# Design review: a nanobody against an RrF2 family transcriptional regulator

Target sequence: MLFINATNIGLHVMTYFVQQHQQSNVTIQTLASRFQVSPTYLAKILARLVKADLIVSVTGVNGGYRLSQAAETLTFTQVITALEGQPTFQDTLDDATSYCTIADTVLQAEAQMWQALSKKRLIDLNTI

Starting nanobody: EVQLVESGGGLVQAGGSLRLSCVASGIKSPPFIMAWYRQPPGNERDWVATIVRRSTDYADSVKGRFTVSRDNAKNTLYLQMNSLEPEDTATYYCWDEIRRIWGQGTLVTVSS

Predicted starting complex, target first:
Amino acid sequence: MLFINATNIGLHVMTYFVQQHQQSNVTIQTLASRFQVSPTYLAKILARLVKADLIVSVTGVNGGYRLSQAAETLTFTQVITALEGQPTFQDTLDDATSYCTIADTVLQAEAQMWQALSKKRLIDLNTI
Amino acid sequence: EVQLVESGGGLVQAGGSLRLSCVASGIKSPPFIMAWYRQPPGNERDWVATIVRRSTDYADSVKGRFTVSRDNAKNTLYLQMNSLEPEDTATYYCWDEIRRIWGQGTLVTVSS
Repeated sequence: MLFINATNIGLHVMTYFVQQHQQSNVTIQTLASRFQVSPTYLAKILARLVKADLIVSVTGVNGGYRLSQAAETLTFTQVITALEGQPTFQDTLDDATSYCTIADTVLQAEAQMWQALSKKRLIDLNTI
Repeated sequence: EVQLVESGGGLVQAGGSLRLSCVASGIKSPPFIMAWYRQPPGNERDWVATIVRRSTDYADSVKGRFTVSRDNAKNTLYLQMNSLEPEDTATYYCWDEIRRIWGQGTLVTVSS
């Protein structure tokens, strides 16, 4: 409901990595099996998370994926923006004292959502 | 390369005011979500304030005394600190939430 399906899968994947106590590499086959998602589709999601430096891809016989960042520092906003794209900052008004337009009203409500999500760390979730 | 550089720290008496600046360089557009954190001597880094567009939020300990703002034309984030108390003594850092970049910090010392 909140965002595209890729974002929901990405949040579940990142939460899985955050809840692991060991920094072992996890294969795409393991992740695809766990989340019941095709490896091809999951690969697209993982590539975006790698591009955002939230996970790293490790090649080789013991390769796979692992966190790039300390688990306790990861927020919902970081994962969501990696998959939805970073909004282009746009100010349709000339200063903060101007009367809001319809667009500015919607953008302010969206900004409050980002405020809330940037305070929610993935590690703060209960163990699944 | 994106860098954040804080300035404006210094020594101030209790009850005084200071304005901190954080200049972002190496970017093509203003950062989306910016925050101020502070690290008191011998302690962990504490959240102070966050700004997303014109939406601001503050830690309870600074509400009403601190104001975060930004100037997109200058790629600069500000922290206006009023009614300073000795417990506000800390190194203040700006943070780009999405790029996950810290500034180098600016020291604020509030004497009693």

The target was an RrF2 family transcriptional regulator, possibly a single domain of it, from an uncultured Secundilactobacillus species. The site was mostly helical. The nanobody's second binding loop, CDR2, lay along the target helix bearing Asp104, Gln115 and Lys119. CDR3 met the region around target Gln78, and CDR1 rested against target Gln86, Pro87 and Trp114.

All structures and outcomes here were predicted by computation, and none was measured. Numbering is sequential along each chain and follows no antibody scheme. Residues belong to the binder unless marked as the target's. Each variant was compared with the baseline, the best design up to that point.

## CDR2 near target Gln115 and Lys119

The first variant changed proline 30 to valine and threonine 50 to aspartate, and the predicted call was enhanced binding. Position 30, in CDR1, had no lasting contact in either form. Thr50 had packed against target Gln115 and made a backbone hydrogen bond to it. Asp50 kept both, adding another hydrogen bond there and a salt bridge to target Lys119. Nearby, Phe32 and Val52 gained packing on target Phe89. Pairing an acid with the lysine was the likeliest benefit, although the mutations were not separated. Both were carried forward.

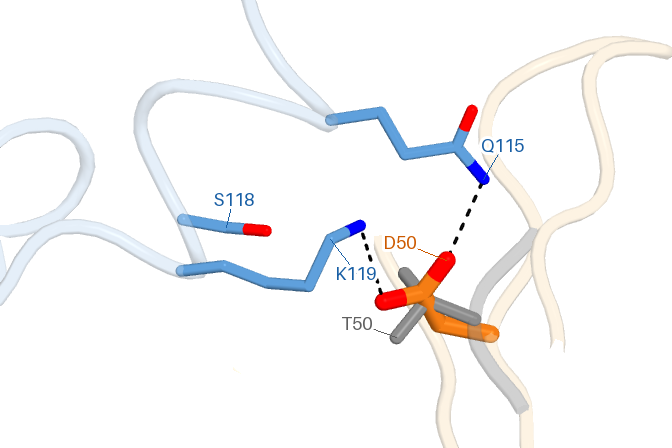
Threonine 50 to aspartate beside target Gln115, Ser118 and Lys119, with the old side chain gray, the new one orange and target residues blue. In every panel, a dashed line is a polar contact in that particular model; the text follows the consensus of the predictions, so the two can differ.

Given isoleucine 33 to tyrosine and aspartate 50 to asparagine, the nanobody was expected to bind far worse. Asn50 still hydrogen bonded to target Gln115, but a neutral amide could not keep the salt bridge to target Lys119. In CDR1, Ile33 had touched target Trp114 and Ser118, whereas the larger tyrosine touched only the serine. Lost charge pairing and poorer packing may both have contributed.

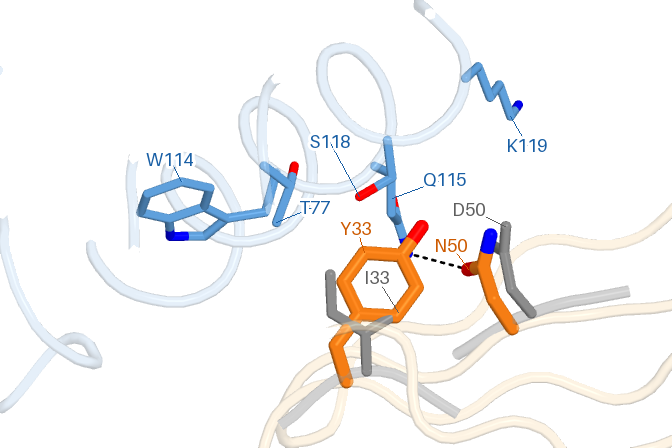
Isoleucine 33 to tyrosine and aspartate 50 to asparagine, with target Trp114, Gln115, Ser118 and Lys119.

Serine 55 to asparagine with isoleucine 98 to methionine was computed to be strongly affinity-reducing. Asn55 kept the backbone hydrogen bond to target Gln115 but lost the one made by the serine hydroxyl, bonding instead to the backbone of target Gln108. In CDR3, Ile98 had packed against target Thr77, Thr81 and Gln86, of which flexible methionine retained only Thr81. Arg100 also lost its bonds to target Thr73, so both loops appeared less well seated.

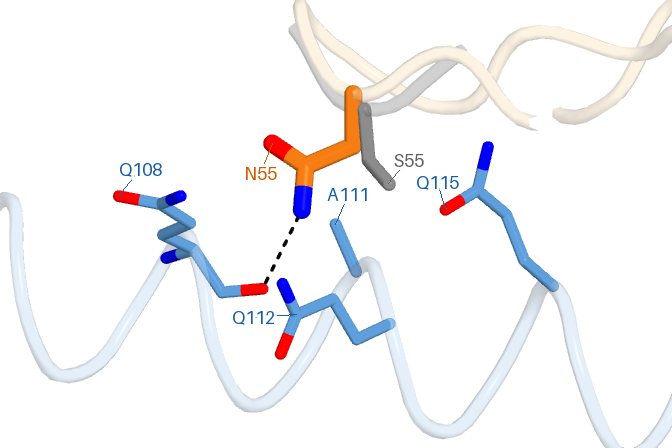
Serine 55 to asparagine, with target Gln108, Ala111, Gln112 and Gln115.

When it came to isoleucine 33 to leucine and aspartate 50 to threonine, predicted binding got worse. Restoring threonine removed the salt bridge to target Lys119 and the added hydrogen bond to target Gln115, while Leu33 lost contact with target Trp114. This supported a role for the aspartate, though the leucine could have shared the cost.

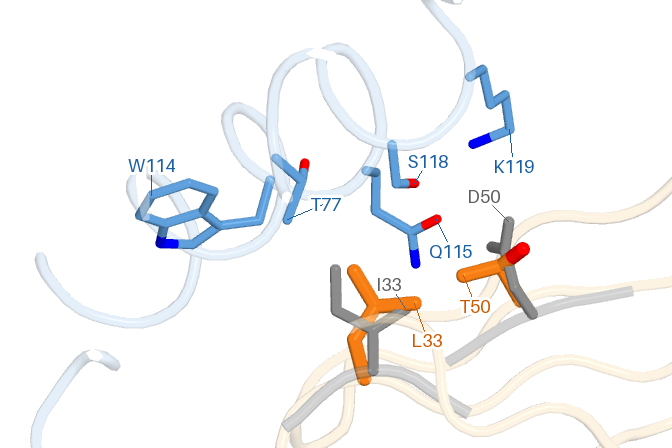
Aspartate 50 to threonine and isoleucine 33 to leucine, with target Trp114, Gln115, Ser118 and Lys119.

The prediction for aspartate 50 to tyrosine with arginine 53 to tyrosine was much weaker binding. Tyr50 left target Gln115 to lie against target Ser118 and Lys119, bonding to the serine's backbone. Tyr53 preserved the arginine's packing on target Phe89 and Leu107, but offered target Asp104 a hydrogen bond in place of a salt bridge. Aromatic surface apparently did not compensate for losing charge pairs at both ends of this stretch of helix.

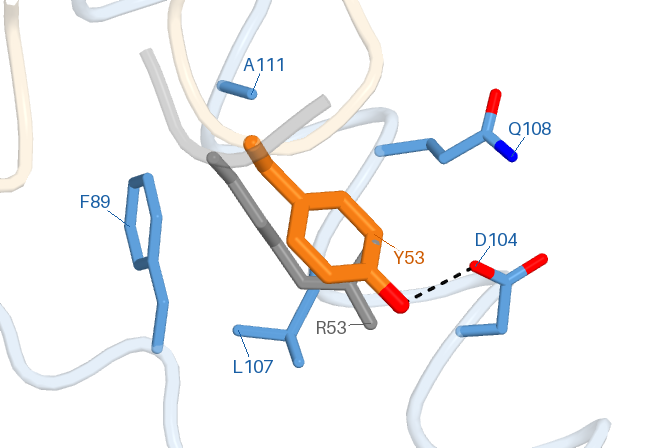
Arginine 53 to tyrosine, with target Phe89, Asp104, Leu107 and Gln108.

## CDR1 and CDR3 around target Thr81 and Pro87

With phenylalanine 32 to glutamine and isoleucine 98 to valine introduced, binding was predicted to improve. Phe32 had packed against target Pro87, Phe89 and Trp114, and Gln32 kept only the phenylalanine contact. The shorter Val98 stayed on target Thr81 and Gln86 but gave up target Thr77. Neighbours took over some of that surface, with Ile33 reaching target Pro87 and Glu97 reaching target Thr77. Asp50, Arg53 and Glu97 all lost some hydrogen bonding, however, so the contacts did not clearly explain the gain. Both mutations entered the baseline.

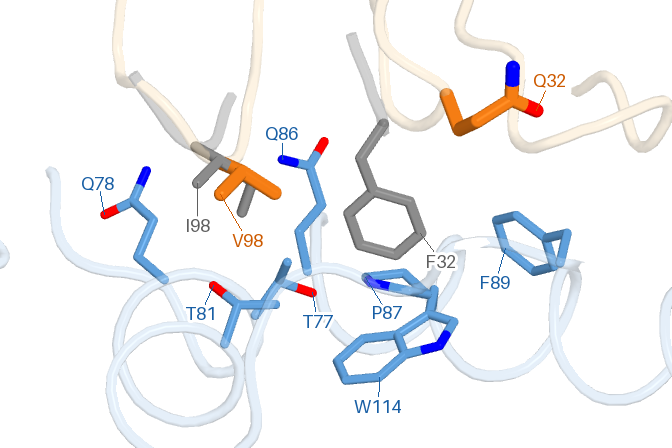
Phenylalanine 32 to glutamine and isoleucine 98 to valine, with target Thr77, Thr81, Gln86, Pro87, Phe89 and Trp114.

Next came glutamate 97 to tyrosine with valine 98 to lysine, for which the predicted call was greatly reduced binding. Glu97 had hydrogen bonded to target Thr75 and Gln78, beside the compact packing of Val98. The variant could not be placed reliably on the target, leaving its contacts unknown. A bulky ring and a long, charged side chain may have fitted this patch poorly.

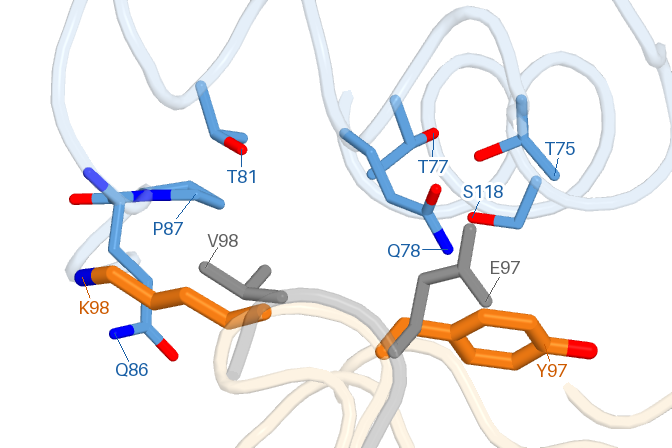
Glutamate 97 to tyrosine and valine 98 to lysine, overlaid on the baseline pose, with target Thr75, Gln78, Thr81 and Gln86.

A binder given isoleucine 33 to leucine and arginine 53 to isoleucine was expected to bind far worse. This time Leu33 retained the isoleucine's partners, target Pro87 and Trp114. Ile53 stayed on target Leu107 and exchanged target Phe89 for Pro87, but could not form the salt bridge to target Asp104. That loss was the more visible explanation, although a subtler penalty from leucine remained possible.

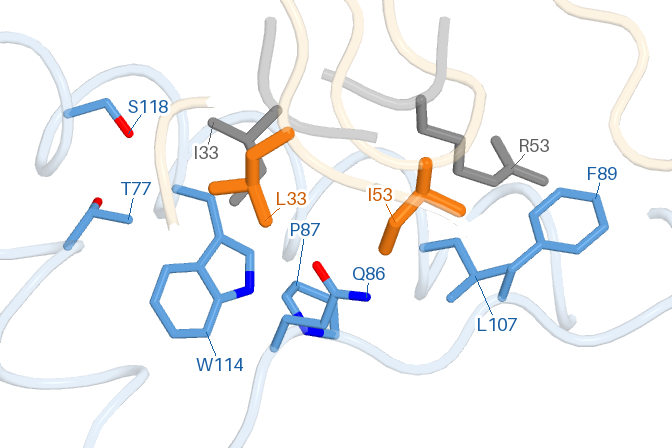
Arginine 53 to isoleucine and isoleucine 33 to leucine, with target Pro87, Phe89, Leu107 and Trp114.

## The polar patch around target Gln78

Aspartate 57 to phenylalanine with glutamate 97 to glutamine was modelled as strongly affinity-reducing. In CDR2, Phe57 traded a salt bridge with target Lys119 for packing on target Ala111, Gln112 and Gln115. Ser55 lost its hydrogen bonds and Arg53 its salt bridge, suggesting that the ring disturbed the wider loop. Gln97 kept the bond to target Thr75, but held target Gln78 only through a backbone bond.

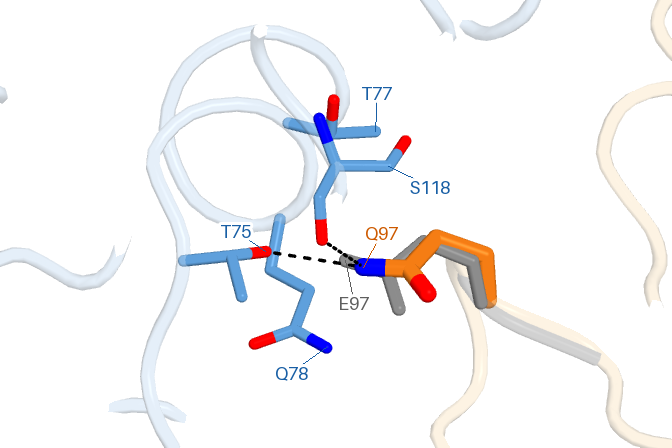
Glutamate 97 to glutamine, with target Thr75, Thr77, Gln78 and Ser118.

As for proline 31 to threonine and arginine 100 to asparagine, predicted binding got much worse. Position 31, in CDR1, only grazed target Gln86 before and after. In CDR3, Arg100 had hydrogen bonded to target Gln69, Thr73 and Gln78 and packed against both glutamines. Asn100 kept just the bond to target Gln69, and Glu97 lost its bond to target Gln78. Asparagine was probably too short to span the patch.

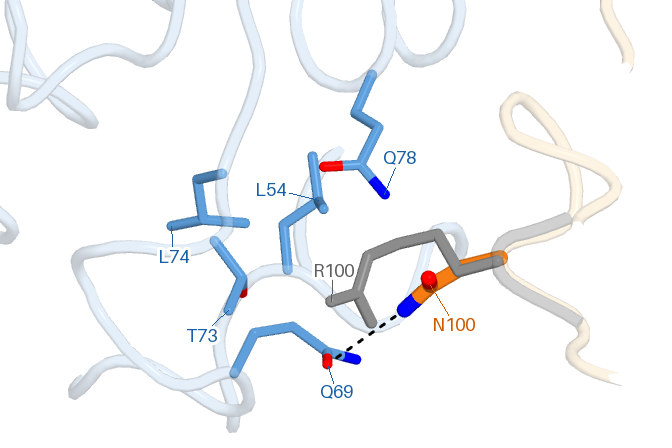
Arginine 100 to asparagine, with target Gln69, Thr73 and Gln78.

## CDR2 between target Phe89 and Asp104

The expectation for arginine 53 to valine with valine 98 to glutamine was much weaker binding. No dependable bound arrangement emerged, so any explanation rested on the old contacts. Valine could not supply the arginine's charge to target Asp104, and glutamine put a longer, polar group where Val98 had packed against target Thr81 and Gln86.

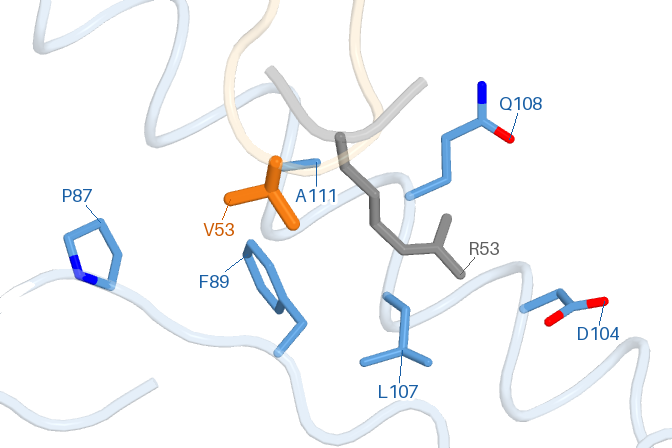
Arginine 53 to valine, with target Pro87, Phe89, Asp104 and Leu107.

Once arginine 53 to serine and tryptophan 95 to histidine were introduced, binding was predicted to weaken sharply. Ser53 still touched target Phe89 but lost target Leu107 and Asp104. In CDR3, Trp95 had only brushed target Gln78, and His95 made no consistent contact. Yet Glu97 lost its bonds to target Thr75 and Gln78, so the tryptophan may have helped to position that loop.

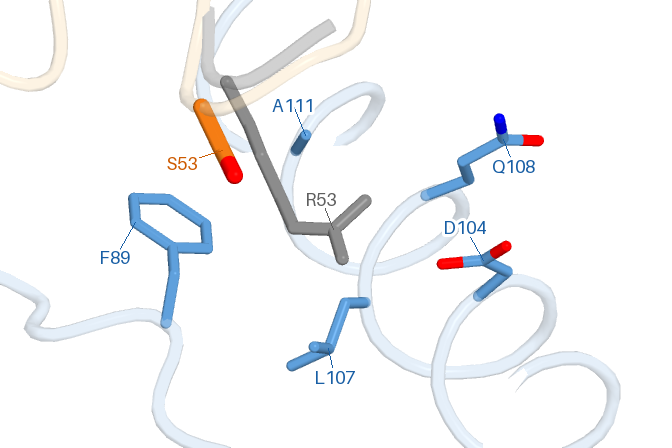
Arginine 53 to serine, with target Phe89, Asp104 and Leu107.

Arginine 53 to lysine with arginine 99 to aspartate was computed to be affinity-reducing. Lys53 preserved both the packing on target Phe89 and Leu107 and the salt bridge to target Asp104, which may explain why the drop was smaller than in variants with an uncharged residue there. Asp99, in CDR3, lost only a marginal contact with target Gln86. The contacts did not account for the decline itself.

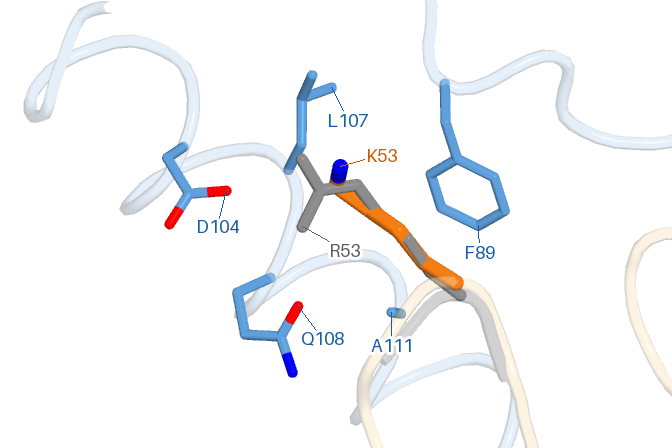
Arginine 53 to lysine, with target Phe89, Asp104 and Leu107.

## The helix face at target Ala111

With valine 52 to phenylalanine and serine 55 to tyrosine, modelled binding got far worse. Val52 had sat against target Phe89, Ala111 and Gln115, whereas Phe52 met target Pro87, Glu110, Ala111 and Trp114. Tyr55 lost the serine's side-chain bond to target Gln115, spread along the helix and bonded to target Asp104, whose salt bridge with Arg53 disappeared. The large rings found new partners, but seemingly displaced more useful interactions.

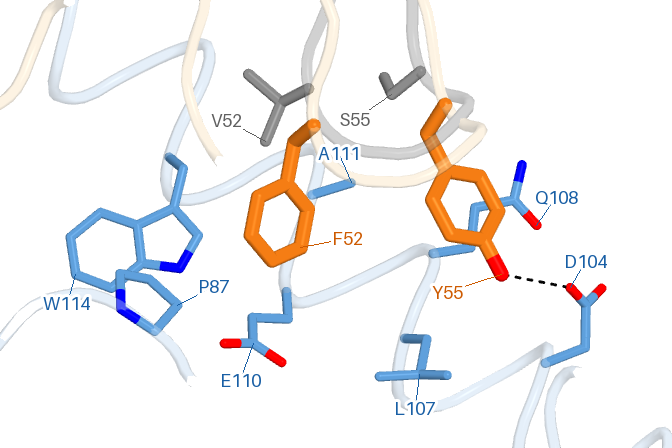
Valine 52 to phenylalanine and serine 55 to tyrosine, with target Pro87, Asp104, Glu110, Ala111 and Trp114.

The prediction for isoleucine 51 to glutamine with valine 52 to isoleucine was greatly weakened binding. Ile51 had made only glancing contact with target Gln115, and the variant's placement was too uncertain to show new contacts. A polar residue at 51 might have unsettled the loop's own packing, or the extra bulk at 52 might have crowded the helix.

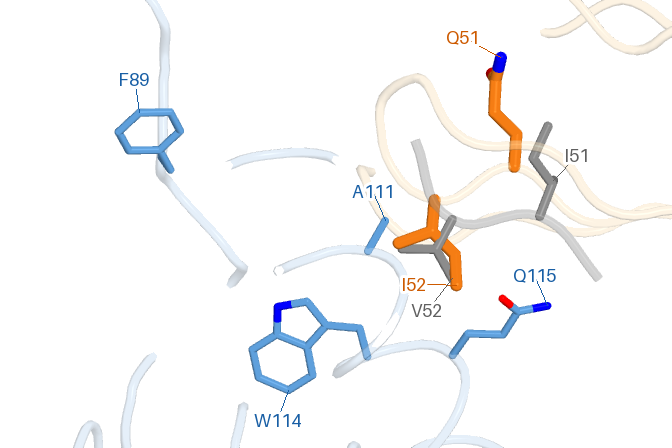
Valine 52 to isoleucine and isoleucine 51 to glutamine, with target Phe89, Ala111, Trp114 and Gln115.

## CDR3 beside target Gln69 and Thr73

Another variant combined arginine 99 to glutamate and arginine 100 to proline, and the predicted call was greatly reduced binding. It yielded no trustworthy pose. Arg99 had scarcely engaged the target, but proline could not reproduce the hydrogen bonds of Arg100 to target Gln69, Thr73 and Gln78. Its restricted backbone and the neighbouring charge reversal may also have reshaped the loop.

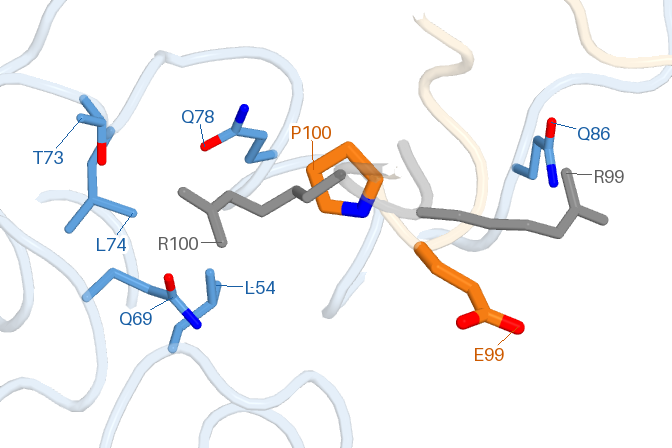
Arginine 100 to proline and arginine 99 to glutamate, overlaid on the baseline pose, with target Gln69, Thr73, Gln78 and Gln86.

## The whole interface

The best design carried proline 30 to valine, phenylalanine 32 to glutamine, threonine 50 to aspartate and isoleucine 98 to valine. It was predicted to bind far better than the starting nanobody, and its interface was modelled with confidence.

Final sequence: EVQLVESGGGLVQAGGSLRLSCVASGIKSVPQIMAWYRQPPGNERDWVADIVRRSTDYADSVKGRFTVSRDNAKNTLYLQMNSLEPEDTATYYCWDEVRRIWGQGTLVTVSS

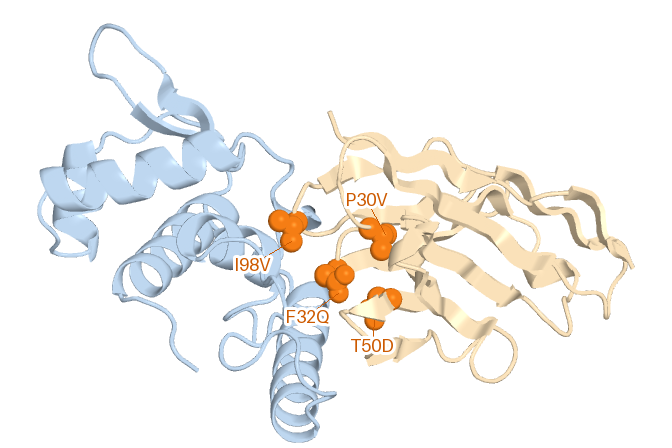
The final complex, with the target pale blue, the binder pale orange and side chains that differ from the start as orange spheres.

Because mutations always came in pairs, the preferences of single positions remained inferences. In CDR2, the predictions favored charges matched to the target helix: Asp50 and Asp57 opposite target Lys119, and Arg53, alongside the unvaried Arg54, opposite target Asp104. Position 53 appeared to need a long, positive side chain that could also pack against target Phe89 and Leu107. Between these charge pairs, small residues fared best, with Val52 for packing and Ser55 for hydrogen bonding to target Gln115.

In CDR3, the predictions favored Glu97 and Arg100 for the polar patch around target Gln78, and a compact, branched residue at 98 against target Thr81. In CDR1, they favored Ile33 on target Pro87 and Trp114, while position 32 did not need an aromatic ring. They argued against removing the CDR2 charges, placing large rings along the helix or shortening Arg100, and they suggested caution in replacing Ile51, Trp95 or Arg99 merely because those residues made little contact.